User: What surface does the nanobody cover on this Agathobacter response regulator, possibly one domain of a larger protein?
Target: MRVLNIEDDTFKHNDICKALSGCGIKDIEWSNNLADGWKQIKNSIDSNNPYDLIITDMYYPDEPGGREEQSGDVLIDRVIKNKITIPVILCSSVNLKYPEIYGCVYYSRERNWEADMQKLVNSLVAG
Starting nanobody: DVQLQASGGGSVQAGGSLRLSCVASQNPETLFSVGWYRQVPGSQRERVALIFRDVTAYAGSVEGRFTISRDNAKNSIYLQMNNLKPEDSAVYYCRAVGGSSYWGQGTQVTVSS

Backbone model:
């Protein structure tokens, strides 16, 4: 299973990798901004080696080296608008539900968000 | 590209009301989401309210006092702000998402004690 995680916080990225490792997933690519993440998604499709899962935060820069912005909703809009069928999980402290994506995980260091993430991912592997 | 023009800011005493307006260059129904954000100098912009499809969402600090709405026939998005507090003083921006993020020019809201 080939995963792309779009996230600008190194500690959160590592936490997500640990949670996915618990599901037996080791092939995790990382992007820290919208422009590069979107380019990686398109390149994966164009090369006929698409990601099997996209995990995105809500808040990361639009461009490399930019200021943090609410960019995850732009990513989600692009995935939907371009009819990309790769499952998307929003993993964020922003508590919004998007019915067109595969799932949402409320990320907080004060709760067991790892269990929620692993449940969603295990359902993909089982299907 | 989506063009957005915000208006309706001003000065008001605490407990007062204001209504912000934002005119979009296209029907808001065609956009993924529309919303209002605010910024105090030296801070990041914070989400105040948004609409995506038929769902509205509010920041906890404004829930019950502010109401977001849209008029698709007028290409307009509104923020009705009631029971205003000094903490609501900020520059308010409208935002649209449709392939990209688009921002209006800000409108100043000032609430005095």
């Amino acid at each position: 299973m080939r995963v792309l995680n779009i996230e600008d916080d190194t500690f959160k990225h590592n936490d997500i990798c640990k949670a996915l490792s618990g599901c037996g997933i080791k092939d995790i690519e990382w992007s820290n901004n919208l422009a590069d993440g979107w380019k990686q998604i398109k390149n994966s499709i164009d090369s006929n080696n698409p990601y099997d899962l996209i995990i995105t935060d809500m808040y990361y820069p639009d461009e490399p080296g930019g200021r943090e912005e609410q960019s995850g909703d732009v990513l989600i809009d692009r995935v939907i608008k371009n009819k990309i069928t790769i499952p998307v999980i929003l993993c964020s402290s922003v508590n919004l539900k998007y019915p067109e994506i595969y799932g949402c995980v409320y990320y907080s260091r004060e709760r067991n968000w790892e269990a929620d993430m692993q449940k969603l991912v295990n359902s993909l592997v089982a299907g | 590209d989506v063009q957005l023009q915000a208006s309706g800011g001003g000065s008001v005493q605490a407990g007062g009301s204001l209504r912000l307006s934002c005119v979009a260059s296209q029907n808001p129904e065609t956009l993924f989401s529309v919303g209002w954000y605010r910024q105090v100098p030296g801070s990041q912009r914070e989400r105040v309210a948004l609409i995506f499809r038929d769902v509205t969402a509010y920041a906890g600090s404004v829930e019950g006092r502010f109401t977001i709405s849209r008029d698709n026939a007028k290409n307009s998005i509104y923020l009705q702000m009631n029971n205003l507090k000094p903490e609501d003083s900020a520059v308010y921006y409208c935002r649209a998402v449709g392939g990209s993020s688009y921002w209006g020019q800000g409108t100043q809201v000032t609430v005095s004690s």

Advisor: It covers a helix running from Asp73 to Lys81, and loops around Gln70 and from Leu96 to Glu100. Both chains are numbered sequentially, without antibody numbering. All structures and binding changes here are computed, with none measured in the lab.

User: Would binder phenylalanine 32 to lysine, with glycine 98 to tyrosine, help or hurt?

Advisor: Hurt, greatly: the prediction finds no reliable pose. Phe32 in CDR1 lies against target Asp73, Ile76, Asp77 and Tyr98, while Gly98 in CDR3 only grazes Asp77 and Lys81. Lysine may fill the ring's place poorly, though either replacement could be responsible.

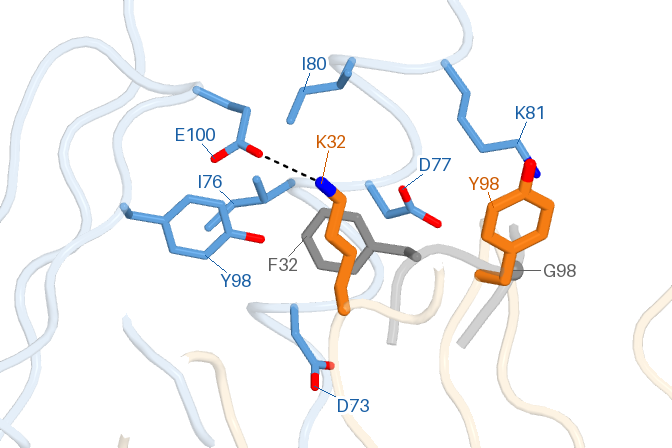
Phenylalanine 32 to lysine and glycine 98 to tyrosine near target Ile76, Asp77 and Lys81, with old side chains gray, new ones orange and target residues blue. Throughout, dashed lines are the polar contacts of just the one model drawn; the text follows the consensus of the predictions, so the two can differ.

User: Is serine 33 to asparagine, with glycine 99 to lysine, favourable?

Advisor: No, it is predicted to be highly unfavourable, with no settled pose. Ser33 brushes target Asp73, and the Gly99 backbone hydrogen-bonds to Asp77 and Arg78. Such a close approach may leave little room for a side chain.

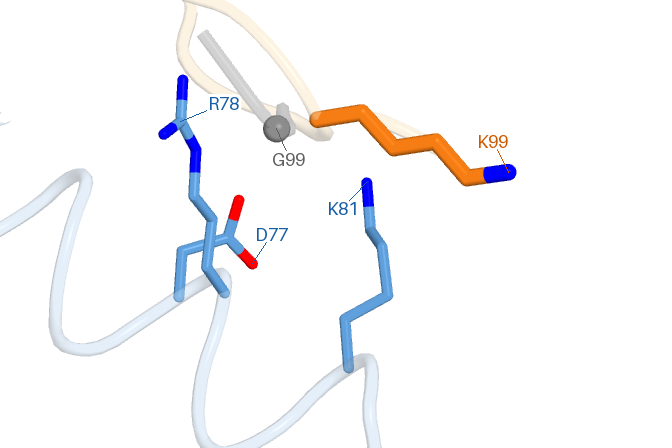
Glycine 99 to lysine, overlaid on the earlier pose, near target Asp77 and Arg78.

User: Is binding stronger or weaker with phenylalanine 52 to tyrosine and glycine 99 to arginine?

Advisor: Much weaker in the prediction, with uncertain placement. Phe52 in CDR2 rests on target Leu96 and Tyr98. The added hydroxyl may suit that patch poorly, or arginine may crowd the helix.

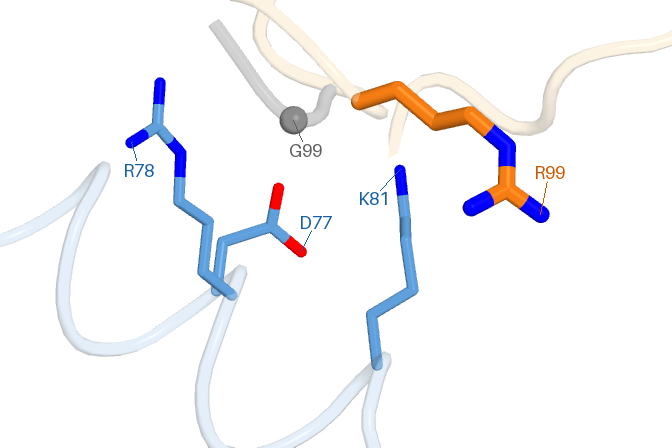
Glycine 99 to arginine, overlaid on the earlier pose, near target Asp77 and Arg78.

User: Would serine 33 to histidine alone help or hurt?

Advisor: Hurt, badly, leaving no dependable modelled pose. Serine hardly reaches target Asp73, so I infer that its small size matters more than its contact.

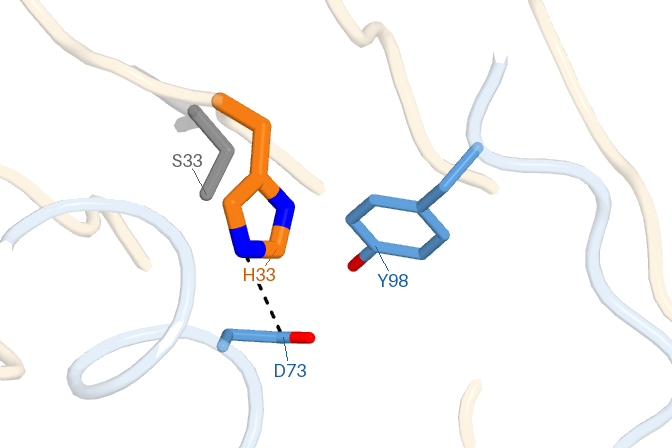
Serine 33 to histidine near target Asp73 and Tyr98.

User: Is threonine 30 to serine favourable?

Advisor: It is predicted to be about neutral, so the parent sequence stays. Neither side chain keeps a contact with the target from this CDR1 position.

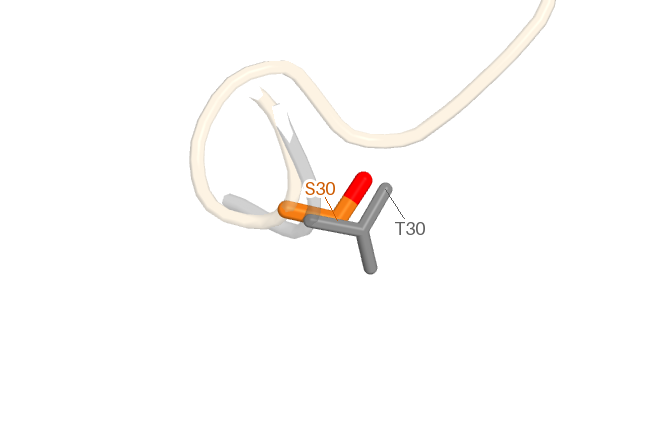
Threonine 30 to serine, with no target residue close enough to draw.

User: Stronger or weaker for arginine 53 to asparagine with arginine 95 to tryptophan?

Advisor: Far weaker, by prediction, with no convincing pose. Arg53 forms a salt bridge with target Glu100. Arg95 forms another with Asp73 and hydrogen-bonds to the Gln70 backbone. Neither neutral substitute can pair charges with these acids.

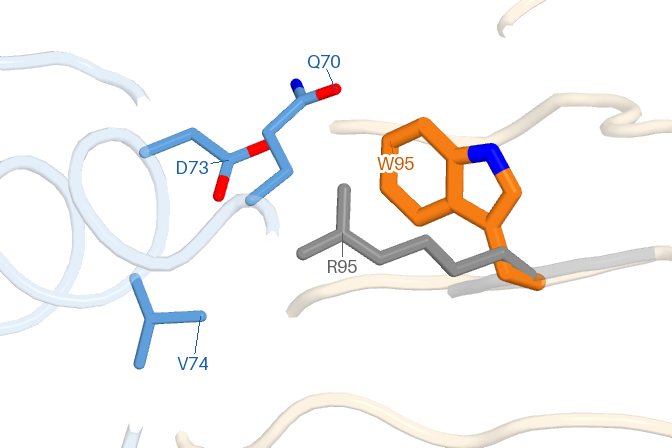
Arginine 95 to tryptophan, overlaid on the earlier pose, near target Gln70 and Asp73.

User: Would serine 101 to aspartate help or hurt?

Advisor: Hurt, sharply, and the predicted pose becomes unreliable. Ser101 in CDR3 only skims target Val74, which explains little. Repulsion from the acidic surface nearby is one possibility.

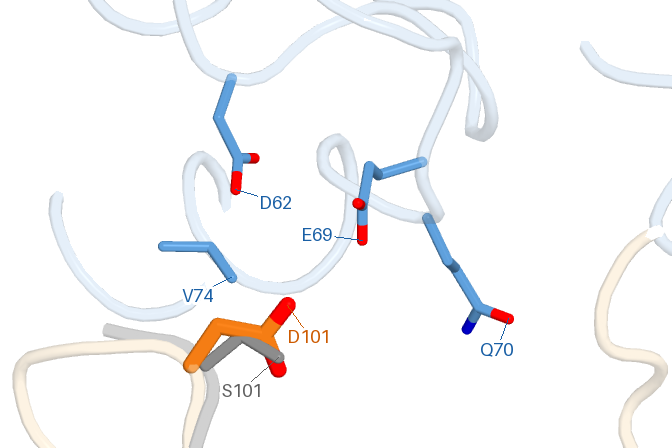
Serine 101 to aspartate, overlaid on the earlier pose, near target Asp62, Glu69 and Val74.

User: Is arginine 95 to asparagine favourable by itself?

Advisor: No, the prediction is very unfavourable, with no trustworthy pose. Asparagine is short and uncharged, which suggests that arginine's reach and charge matter at target Gln70 and Asp73.

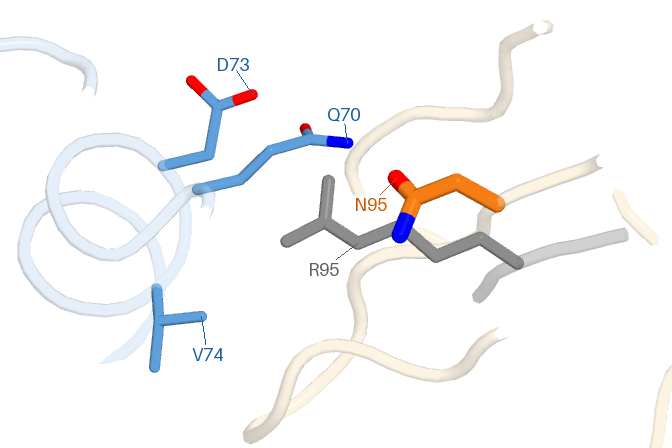
Arginine 95 to asparagine near target Gln70 and Asp73.

User: Stronger or weaker for phenylalanine 32 to tyrosine with glycine 99 to tryptophan?

Advisor: Much weaker, as modelled, and without a clear pose. Tyrosine brings a hydroxyl to the site by target Ile76, and tryptophan adds bulk where the binder's backbone meets Asp77 and Arg78. Either could disrupt the fit.

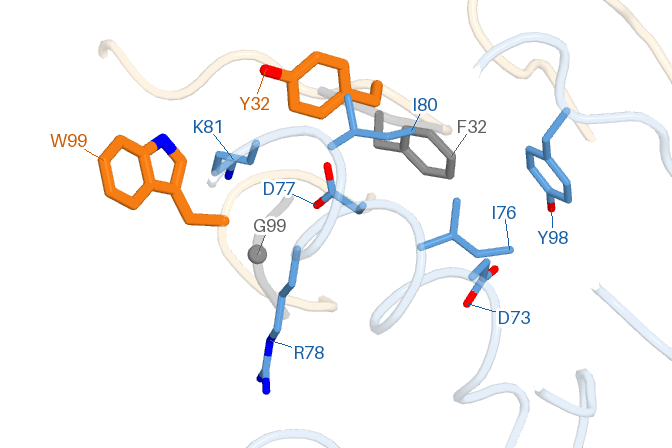
Phenylalanine 32 to tyrosine and glycine 99 to tryptophan, overlaid on the earlier pose, near target Ile76, Asp77 and Arg78.

User: Would phenylalanine 52 to valine, with glycine 98 to tyrosine, help or hurt?

Advisor: Help, greatly, in the prediction, and this variant becomes the parent sequence. Val52 keeps the contact with target Tyr98 but gives up Leu96. The binder's new Tyr98 lies against target Lys81, which glycine only grazed. A ring can cover lysine's hydrocarbon stem, and valine may ease the fit, but their shares are unresolved. Tyrosine's presence here also casts suspicion on Lys32 in the earlier pairing.

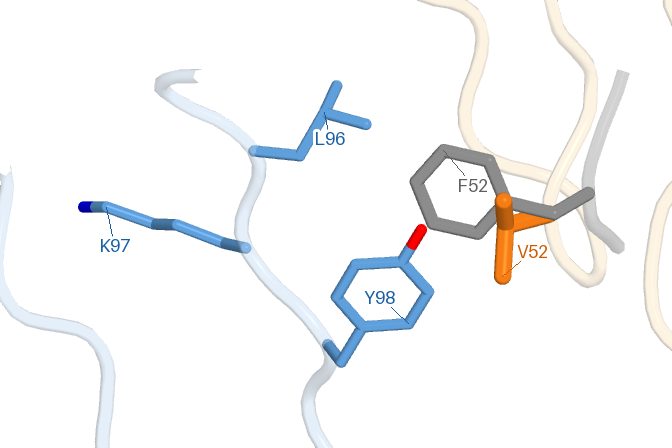
Phenylalanine 52 to valine near target Leu96 and Tyr98.

User: Is phenylalanine 32 to tryptophan, with alanine 57 to histidine, favourable?

Advisor: No, it is predicted to be far worse, with no secure pose. Phe32 now also touches target Ile80, and a larger ring may overfill its site. Histidine also adds bulk where Ala57 in CDR2 brushes Leu96, so the cause is uncertain.

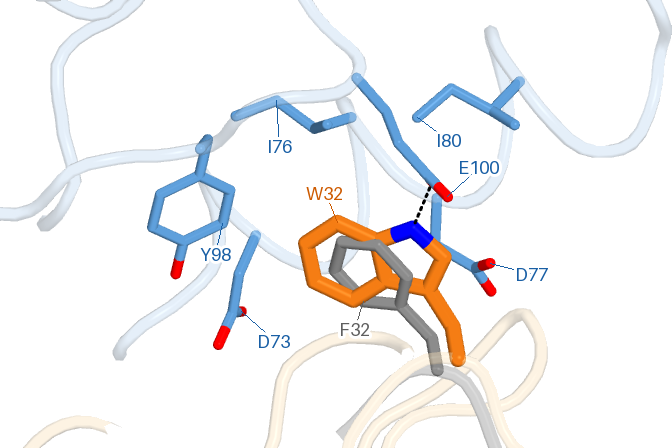
Phenylalanine 32 to tryptophan near target Ile76, Ile80 and Tyr98.

User: Stronger or weaker for phenylalanine 32 to asparagine with leucine 50 to arginine?

Advisor: Far weaker in the prediction, with the pose in doubt. Asparagine offers little nonpolar surface to target Ile76, Ile80 and Tyr98. Arginine meanwhile puts a charge where Leu50 lightly touches Leu96. Both are plausible costs.

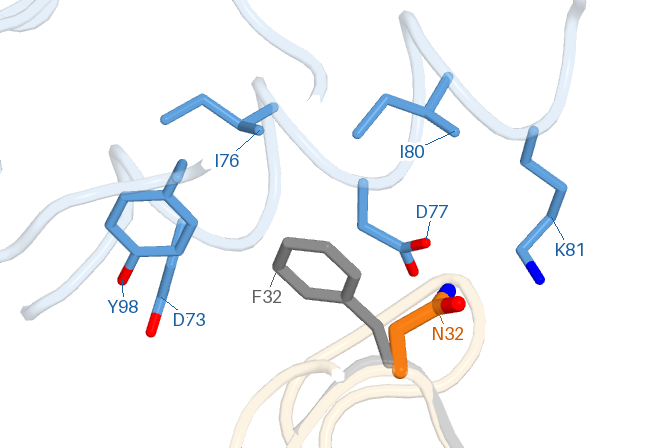
Phenylalanine 32 to asparagine, overlaid on the earlier pose, near target Ile76, Ile80 and Tyr98.

User: Would leucine 31 to phenylalanine help or hurt?

Advisor: Help, according to the prediction, and it joins the parent sequence. Neither residue holds a steady target contact, although binder Val52 gains one with Pro99. The effect may be indirect, perhaps through the shape of CDR1.

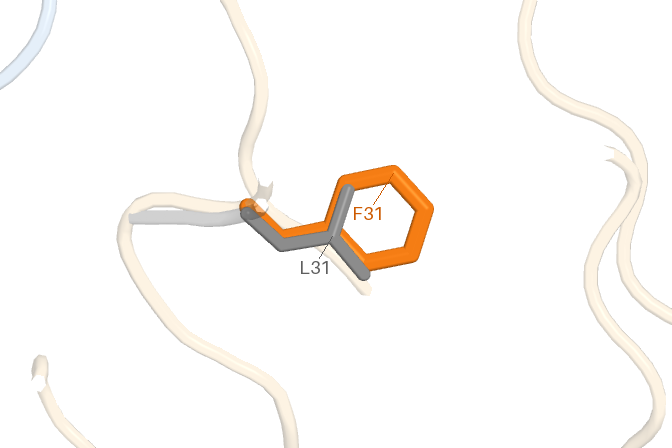
Leucine 31 to phenylalanine, with no target residue near enough to show.

User: Is valine 97 to isoleucine, with serine 100 to aspartate, favourable?

Advisor: No, strongly unfavourable as computed, with no firm pose. Val97 sits against target Asp73, Val74 and Asp77, while Ser100 skims Val74 and Arg78. Isoleucine may crowd the helix, or aspartate may be repelled by its acids despite Arg78.

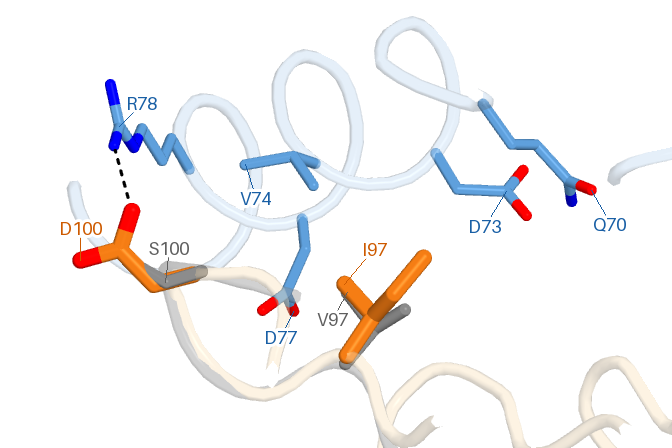
Valine 97 to isoleucine and serine 100 to aspartate near target Asp73, Val74, Asp77 and Arg78.

User: Stronger or weaker for valine 55 to arginine with alanine 57 to aspartate?

Advisor: Stronger, by prediction, and both enter the parent sequence. Val55 has no lasting target contact, whereas Arg55 lies on Pro99 and forms a salt bridge with Glu100. Asp57 meets Leu96 more fully than alanine does. Binder Phe32 picks up Ile80 again, and Val52 loses Pro99. The added charge pair is a plausible cause, though it isn't isolated.

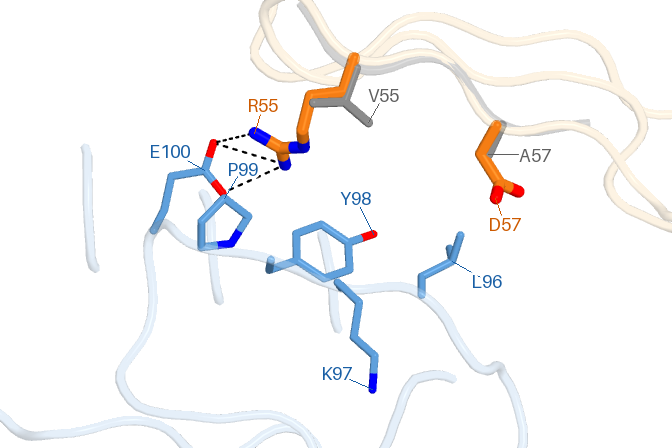
Valine 55 to arginine and alanine 57 to aspartate near target Leu96, Pro99 and Glu100.

User: Would arginine 55 to asparagine, with aspartate 57 to tryptophan, help or hurt?

Advisor: Hurt, considerably, in the prediction. Asn55 loses the salt bridge to target Glu100 and scarcely reaches Pro99, while Trp57 still rests on Leu96. Binder Phe32 gains Asp73, and binder Arg47 gains a hydrogen bond to target Tyr59 and contact with Val94, but these apparently don't compensate. That fits a useful role for Arg55, though tryptophan may share the blame.

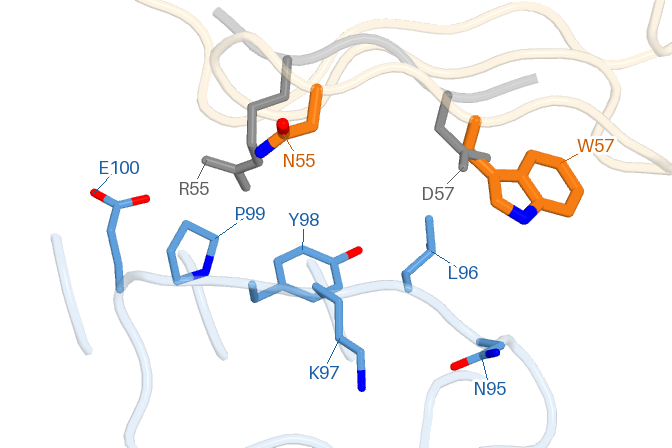
Arginine 55 to asparagine and aspartate 57 to tryptophan near target Leu96, Pro99 and Glu100.

User: Which design is best overall?

Advisor: The one carrying Phe31, Val52, Arg55, Asp57 and Tyr98. It has a confidently modelled interface and far better predicted binding than the start.
Final nanobody: DVQLQASGGGSVQAGGSLRLSCVASQNPETFFSVGWYRQVPGSQRERVALIVRDRTDYAGSVEGRFTISRDNAKNSIYLQMNNLKPEDSAVYYCRAVYGSSYWGQGTQVTVSS

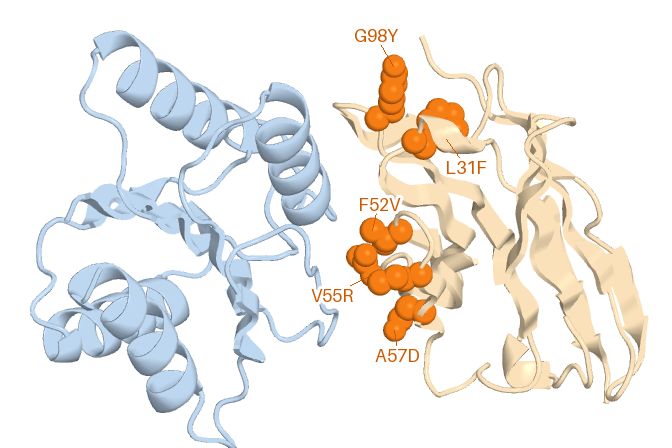
The final complex, with the target pale blue, the binder pale orange and side chains that differ from the start as orange spheres.

User: What does this target want from a binder?

Advisor: The predictions favour arginines facing its acids: binder Arg95 at Asp73, and Arg53 and Arg55 at Glu100. Arg95 and framework Tyr37 also hydrogen-bond to target Gln70. Binder Phe32 supplies a nonpolar ring against Ile76, Ile80 and Tyr98, while compact Val97 and Gly99 sit close to the helix. Val52 and Asp57 cover target Tyr98 and Leu96. Phenylalanine at binder position 31 helps without steady contact, and tyrosine at 98 is favoured together with Val52.

The clearest things to avoid in the binder are asparagine at 95, histidine at 33 and aspartate at 101, each very costly alone in the predictions. Replacing Phe32 or Gly99 also looks risky, although that evidence comes entirely from paired replacements.